# Substitutions in a minibinder against an antibiotic biosynthesis monooxygenase family protein

The target was an antibiotic biosynthesis monooxygenase family protein from Acidibrevibacterium fodinaquatile.

Target sequence: MFVVIFEVLPAPGQQETYLALAASLRGVLEGIAGFRSVERFAALARPGWLLSLSFWETEAALITWREQGDHQTAQMRGRWEIFSDYRLRVGRLAPAPGPRSLGLAMAEPGHELAPGGEAFESLYRPGHRVGLYPVAAMAAREGQMVEVLRDYGPKRRDEAPRR

Starting binder: SEEEDEEERRRARRNLRRILKFMRGAIAAAKARGRDVDEVARKMAEGLLEEYEKNGVAEKLGVSPEALRREIERELEEMKRRR

Structure prediction before any mutation:
């Protein structure tokens, strides 16, 4: 099981446009063999930041999607100014921490996430939250370990798809 | 005011044009990969219209919800034919 952790800061006045575009692109995602799910969240500590969290059966499926989508992502930021910044991480769900691990934890409504990470709340399911944690804060006892395979943004391009 | 309403309509129209342009690229990519373009386009329209209903975009554009749905569906049909 693989995960894409896509954090996006929509440009001022463009959150509605970004969410509408993301909603329209869901149909393309659902047509990719190996796609499992996607959910979007709002960051609780960073005003304006959104998280798109998606799960994929195979790395090949998500690589194919990201290779096509990276050009469109660059255009949305630069030419179209729909968002100001982003960070995209590709990870593999792992039973234990590795060299480039992070923690991923989920909480149902009424339950609290452990401290030491950043919390996000679902835009679709009120009160459902996800937390992203540095390995040190997870202590390997809570949530799911994720081994980061790629980590890139508009400036950090070494691990971005090449096309 | 009428001036504020006109500006909101123009902004909503610009945003819809941007969204449709990005959707064109996505449909072309789906077609090139041999995916069910009709199903992809239908789901794209559903997603966009759900979000637009939530935010009252038809009212901002000065059109009925039915007219907006027809416009979006027409645009997506044209995109399927181009590639």
């Amino acid at each position: 099981m693989f995960v894409v952790i896509f954090e996006v800061l929509p440009a001022p006045g463009q959150q509605e446009t970004y969410l509408a575009l993301a909603a329209s692109l869901r149909g393309v995602l659902e047509g990719i063999a190996g796609f499992r799910s996607v959910e979007r969240f709002a960051a609780l500590a960073r005003p304006g930041w959104l998280l798109s969290l998606s799960f994929w059966e195979t790395e090949a499926a998500l690589i194919t999607w990201r290779e096509q989508g990276d050009h469109q992502t660059a255009q949305m930021r630069g030419r179209w100014e729909i968002f100001s910044d982003y960070r995209l991480r590709v990870g593999r769900l792992a039973p234990a921490p590795g060299p480039r691990s992070l923690g991923l934890a989920m909480a149902e409504p009424g339950h609290e996430l452990a401290p030491g990470g950043e919390a996000f709340e679902s835009l679709y399911r009120p009160g459902h939250r996800v937390g992203l944690y540095p390995v040190a804060a997870m202590a390997a006892r809570e949530g799911q370990m994720v081994e980061v395979l790629r980590d890139y943004g508009p400036k950090r391009r070494d691990e971005a798809p090449r096309r | 005011s009428e001036e504020e309403d006109e500006e909101e309509r123009r902004r909503a129209r610009r945003n819809l044009r941007r969204i449709l342009k990005f959707m064109r690229g996505a449909i072309a990519a789906a077609k090139a990969r041999g995916r069910d373009v009709d199903e992809v386009a239908r789901k794209m329209a559903e997603g966009l219209l759900e979000e637009y209903e939530k935010n009252g975009v038809a009212e901002k554009l000065g059109v009925s919800p039915e007219a907006l749905r027809r416009e979006i569906e027409r645009e997506l049909e044209e995109m399927k034919r181009r590639r």

All structures and outcomes below came from a structural model and remain unverified predictions.

## 1. L48Y, E50P, N55H

The starting binder was the first baseline. On its second helix, L48 rested on target A20, E50 grazed target R26, and N55 met target E16.

These substitutions against the target: strongly unfavorable, as predicted. No reliable binding mode emerged, and the baseline stood. Proline can disrupt a helix, but its effect was not isolated.

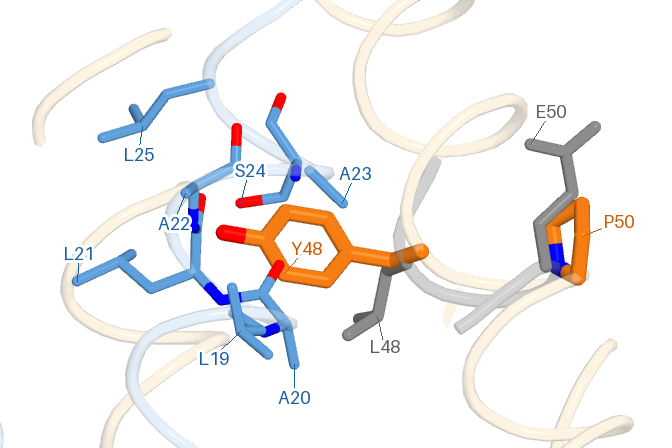
L48Y and E50P near target A20, A23 and S24, with the variant laid onto the earlier pose (old side chains gray, new ones orange, target residues blue). Throughout, dashed lines are the polar contacts of just the one model drawn; the discussion ignores those that don't recur across predictions.

## 2. M44L

Binder M44, on helix 2, lay against target S24 and V28.

M44L was expected to weaken binding and was not kept. Leucine retained both contacts, but binder R35 lost its hold on the target's V28 backbone and G31, and binder M23 left S24. Despite new contacts elsewhere, the branched side chain may have seated the binder less well.

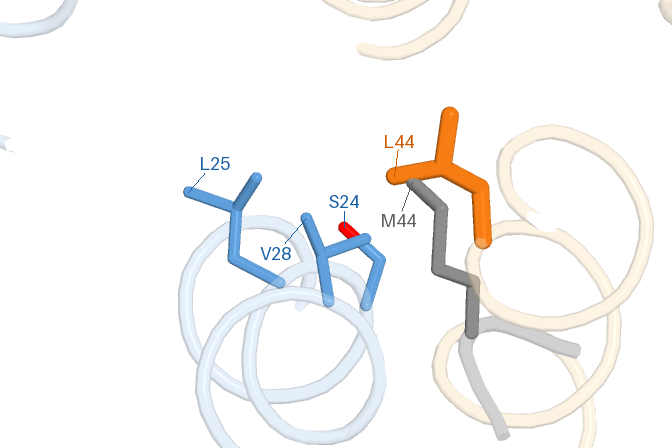
M44L beside target S24, L25 and V28.

## 3. M44Y

Tyrosine replaced the same flexible methionine over target S24 and V28.

Relative to the baseline, predicted binding deteriorated sharply, and M44 stayed. The complex could not be modelled with confidence. A rigid ring was probably too bulky this close to the target helix.

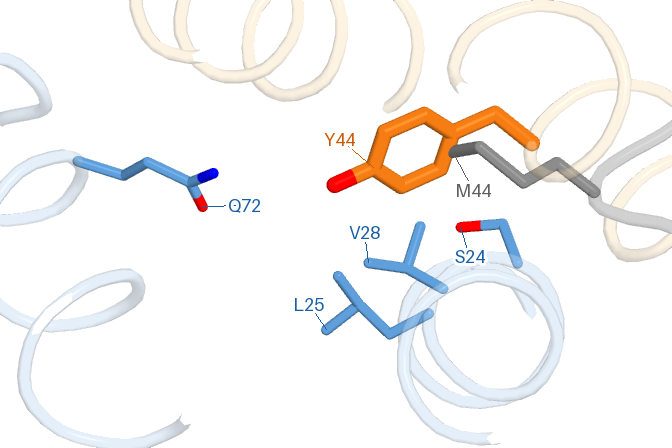
M44Y with target S24, L25, V28 and Q72.

## 4. M44W

Binder M44, the partner of target S24 and V28, next became tryptophan.

The computed consequence was a large impairment of binding, so the design was dropped. As with tyrosine, no dependable pose was found, suggesting that the site had room only for a slimmer side chain.

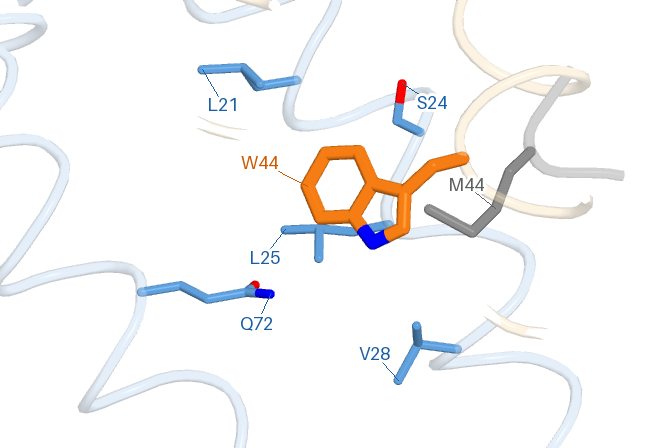
M44W among target L21, S24, L25, V28 and Q72.

## 5. L48F

Binder L48 covered target A20 from helix 2.

L48F against the target: predicted to be unfavorable, and not adopted. Phenylalanine touched both A20 and S24, while the hydrogen bond to target Q14 passed from binder R18 to N15. The ring may have shifted the binder slightly, though the contacts did not clearly explain the loss.

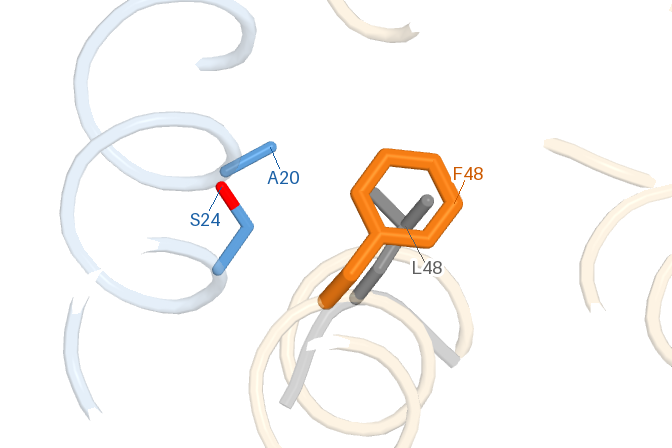
L48F next to target A20 and S24.

## 6. Y52L

Binder Y52, a helical turn beyond L48, also leaned on target A20.

Y52L was expected to leave binding about as it was, and the baseline was retained. Leucine only brushed A20, but binder I19 now reached that residue, while binder N15 lost its packing against target T17. The tyrosine ring appeared dispensable, perhaps because I19 compensated.

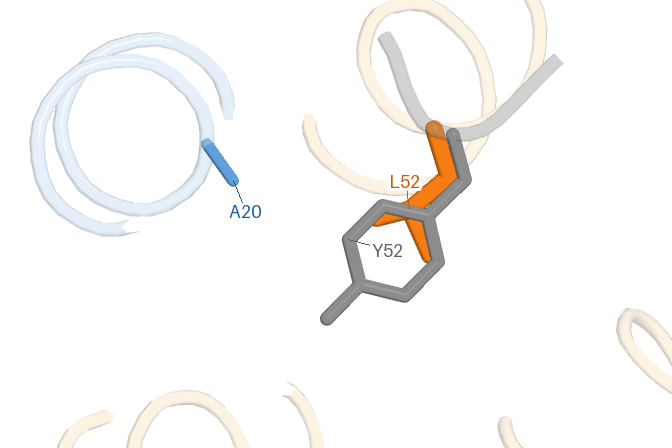
Y52L beside target A20.

## 7. N55E

The neutral N55 on binder helix 2 sat against target E16.

With N55E, modelled binding deteriorated relative to the baseline, and asparagine stayed. The glutamate still touched E16, bringing two negative charges together. Repulsion was the likely cost, beside a residue that formed a salt bridge with binder K60.

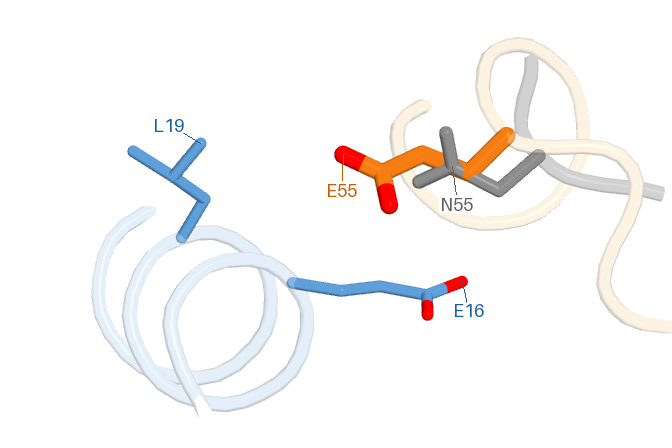
N55E near target E16 and L19.

## 8. R35Y, V40A, L48T

Binder loop residue R35 hydrogen-bonded to the backbone of target V28 and touched V28 and G31. On helix 2, V40 skimmed target G27 and V28, and L48 contacted target A20.

The predicted result was impaired binding, and the substitutions were discarded. Y35 lay against target G31 and I32 without the backbone bond, A40 remained marginal, and T48 only grazed A20, A23 and S24. Binder R18 also lost its bond to target Q14. Lost hydrogen bonds and thinner packing could both have contributed.

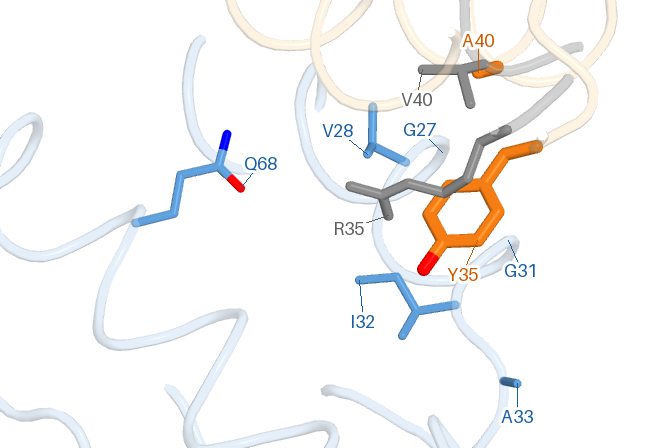
R35Y and V40A with target G27, V28, G31 and I32.

## 9. G47W

Binder G47, on helix 2, made only faint contact with target A23 and S24.

G47W against the target: highly unfavorable in the prediction, leaving the baseline in place. No convincing complex formed. The glycine probably marked a close approach of two helices, with no room for an indole ring.

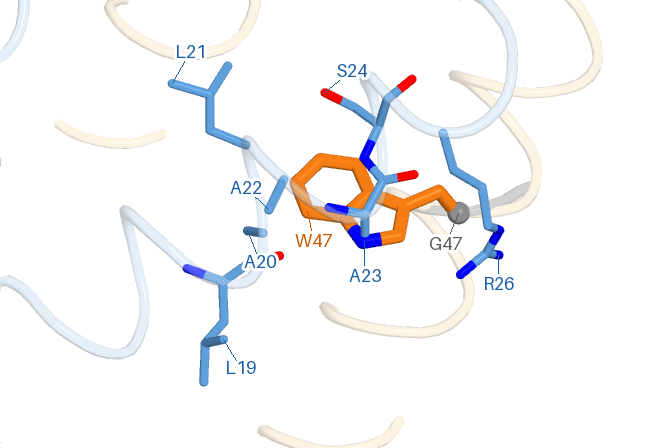
G47W near target A20, A23 and S24, with the variant laid onto the earlier pose.

## 10. G47A

Alanine added a single methyl group at binder G47, opposite target A23 and S24.

G47A was expected to weaken binding greatly and was rejected. Again the binder's placement was uncertain. Alanine usually stabilizes helices better than glycine, so the result suggested that even a methyl group obstructed the approach.

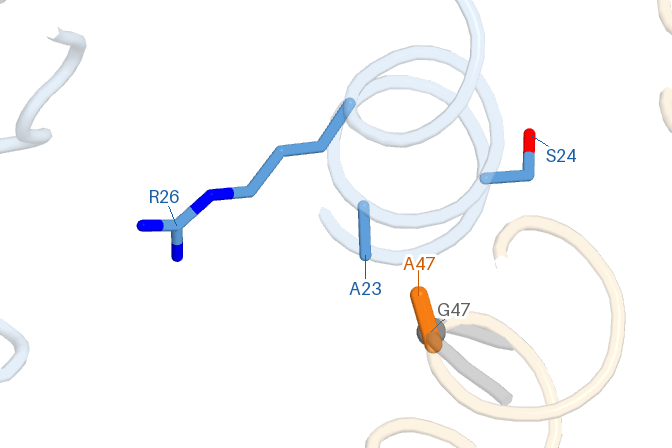
G47A facing target A23, S24 and R26.

## 11. R18F, I19F, M44T

On binder helix 1, R18 hydrogen-bonded to target Q14 and lay against W80, and I19 touched target T17. On helix 2, M44 met target S24 and V28.

Predicted binding fell far below the baseline, which stood. No trustworthy pose was obtained. Crowding by the new rings or reduced nonpolar contact at position 44 might have been responsible; the effects could not be separated.

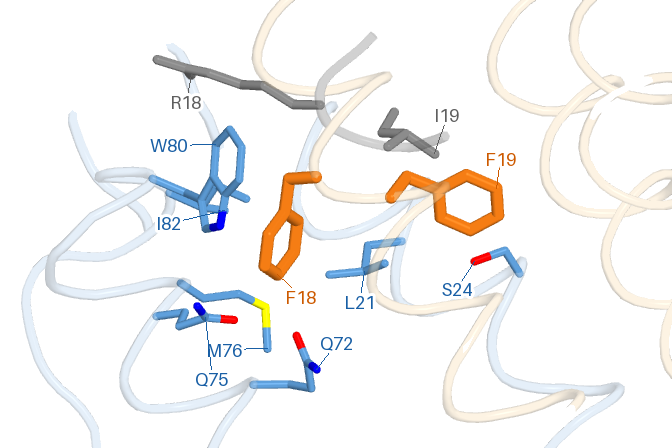
R18F and I19F with target L21, M76, W80 and I82.

## 12. K43Y, E51M, N55H

Along binder helix 2, K43 touched target G27 and formed a salt bridge with E30. Binder E51 rested against target L19 and A20, and N55 against target E16.

A severe impairment of binding was computed, and nothing was carried forward. With no credible pose, the cause remained open, although tyrosine could not have maintained the salt bridge.

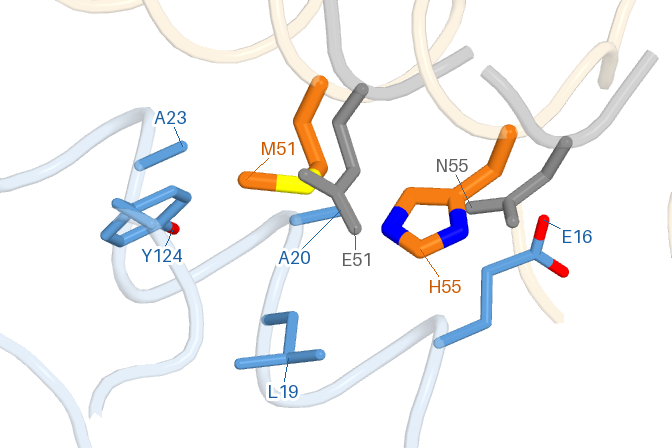
E51M and N55H near target E16, L19, A20 and A23.

## 13. R33K

Binder R33, late in helix 1, contacted target Q68.

R33K against the target: essentially no predicted effect, so arginine stayed. The shorter lysine kept the charge but scarcely reached Q68, and binder R18 gained a hydrogen bond to the backbone of target W80. The Q68 contact seemed to matter little, or its loss was offset.

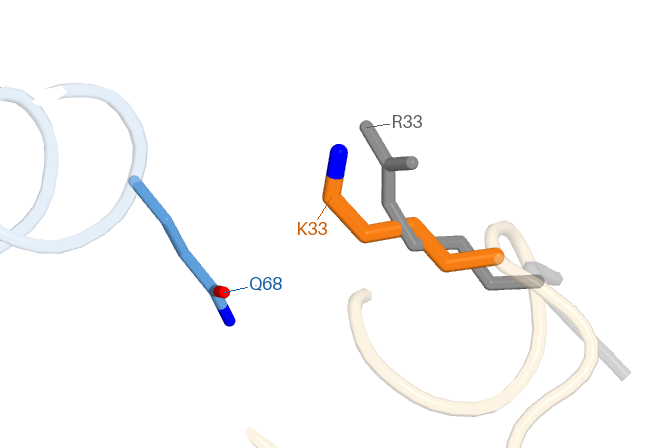
R33K beside target Q68, with the old binder laid onto the new pose.

## 14. K21A

Binder K21, on helix 1, lay against target W80, with its positive charge close to target R79.

K21A was expected to improve binding, and this design became the baseline. Alanine still touched W80. Removing the lysine probably relieved repulsion from R79 while preserving nonpolar contact and favoring the helix.

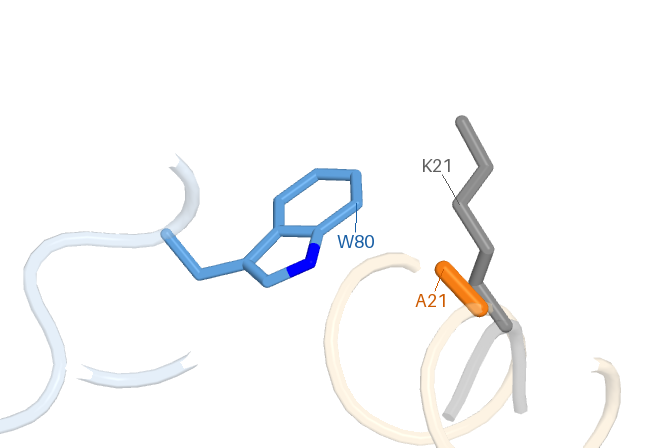
K21A next to target W80.

## 15. I19N, F22M, M44L

In the K21A baseline, binder I19 touched target T17 and L21, and F22 nestled among target L21, Q72, Q75, M76 and W80. Binder M44 met target S24 and V28.

Against that baseline, modelled binding deteriorated severely, and the design was set aside. No pose was reliable. A polar residue at 19 and loss of the ring at 22 plausibly eroded the hydrophobic center, though neither was tested alone.

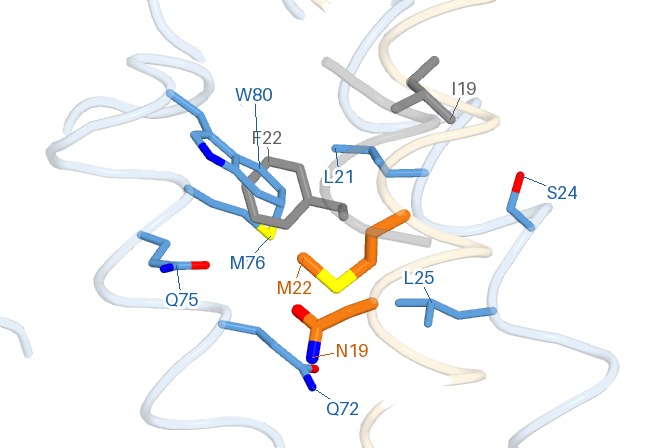
F22M and I19N with target L21, Q72, M76 and W80.

## 16. R18A, G25Y, M44L

On helix 1 of the baseline, R18 leaned on target W80, and G25 had no consistent target contact. On helix 2, M44 lay over target S24 and V28.

The predicted consequence was a large enhancement of binding, and this design became the baseline. A18 touched target M76 and W80, Y25 settled against H71 and Q72, and L44 reached L25 as well as S24 and V28. Binder R14 now lay against target W80 and hydrogen-bonded to the backbones of R79 and W80, while binder M23, R35 and E51 shed some packing.

Tyrosine may have filled unused space, and trimming R18 may have admitted R14. No substitution could be credited individually. M44L alone had been unfavorable in the starting binder, so any benefit from it presumably depended on the other changes.

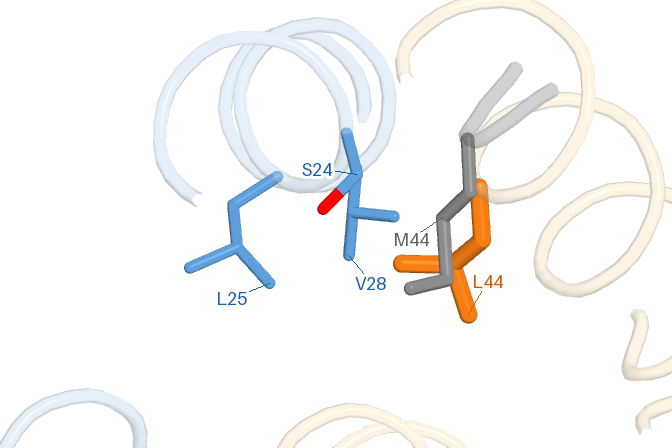
M44L against target S24, L25 and V28.

## 17. N15F, R33N, L48F

Binder N15, on helix 1, hydrogen-bonded to target Q14 and T17 and also lay against T17. Binder R33 now touched target T64, and L48 still covered target A20.

These substitutions against the target: predicted to be very unfavorable, and not kept. The model found no secure placement. Phenylalanine could not supply the side-chain hydrogen bonds of N15, and L48F had been unfavorable alone, so the costs may have accumulated.

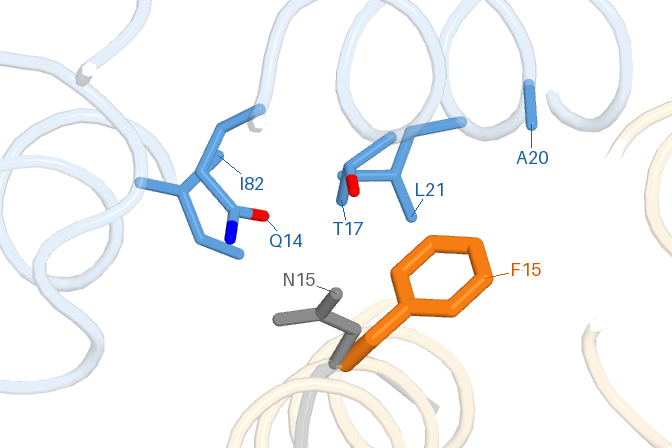
N15F near target Q14, T17, A20 and L21.

## 18. N15F, F22M, M23A

On binder helix 1, N15 bonded to target Q14 and T17, F22 sat among target L21, L25, Q72 and M76, and M23 just brushed target S24.

The combination was expected to weaken binding drastically, and the baseline held. No well-defined complex resulted. Losing a polar anchor along with the central ring was a plausible cause, but the contributions were unresolved.

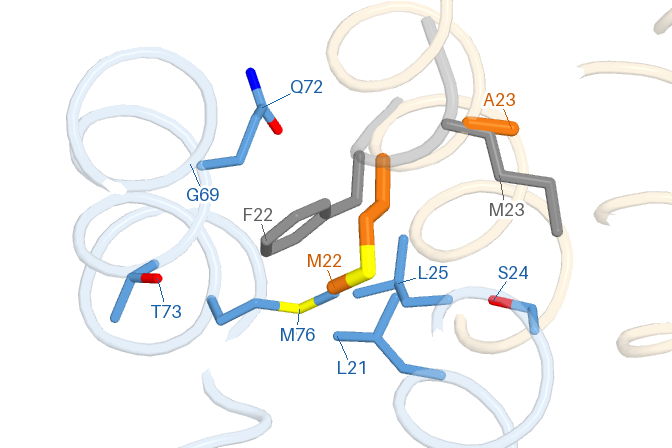
F22M and M23A near target L21, S24, L25, Q72 and M76, with the variant laid onto the earlier pose.

## The best design and what the target favored

Design 16, carrying R18A, K21A, G25Y and M44L, was the best overall. It had a confidently modelled interface and far better predicted binding than the start.

Final binder: SEEEDEEERRRARRNLRAILAFMRYAIAAAKARGRDVDEVARKLAEGLLEEYEKNGVAEKLGVSPEALRREIERELEEMKRRR

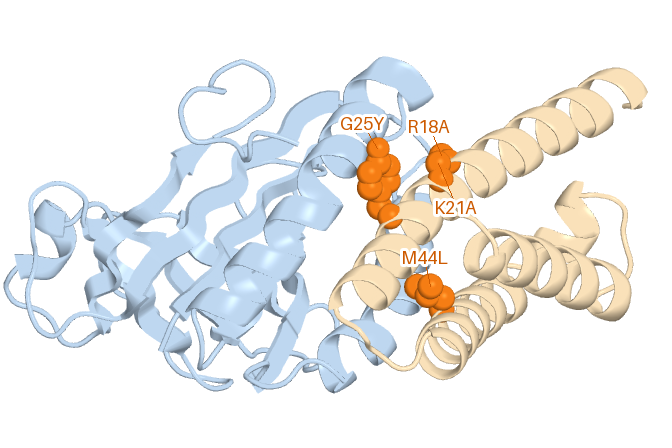
The final complex, with the target pale blue, the binder pale orange and side chains that differ from the start as orange spheres.

On binder helix 1, the predictions favored nonpolar I19 and F22 against target L21, with F22 also reaching L25 and M76, and aromatic Y25 over H71 and Q72. Near target W80, they favored small residues at binder positions 18 and 21. Hydrogen bonds flanked this center: binder R14 to the target's R79 and W80 backbones, N15 to Q14 and T17, and R35 to the V28 backbone. Apart from K21A, support for these choices came from modelled contacts and combined substitutions.

On helix 2, the predictions favored a close fit along target A20 to V28: glycine at 47, leucine at 48, and a medium aliphatic side chain at 44, either methionine or, in the final context, leucine. Target E16 suited neutral N55, with positive K60 on helix 3 as its salt-bridge partner. Positions 33 and 52 tolerated lysine and leucine, respectively.

The features to avoid, according to the predictions, were aromatic rings at binder positions 44 and 48, even a small side chain at 47, a negative charge at 55 facing target E16, and a positive charge at 21 facing target R79.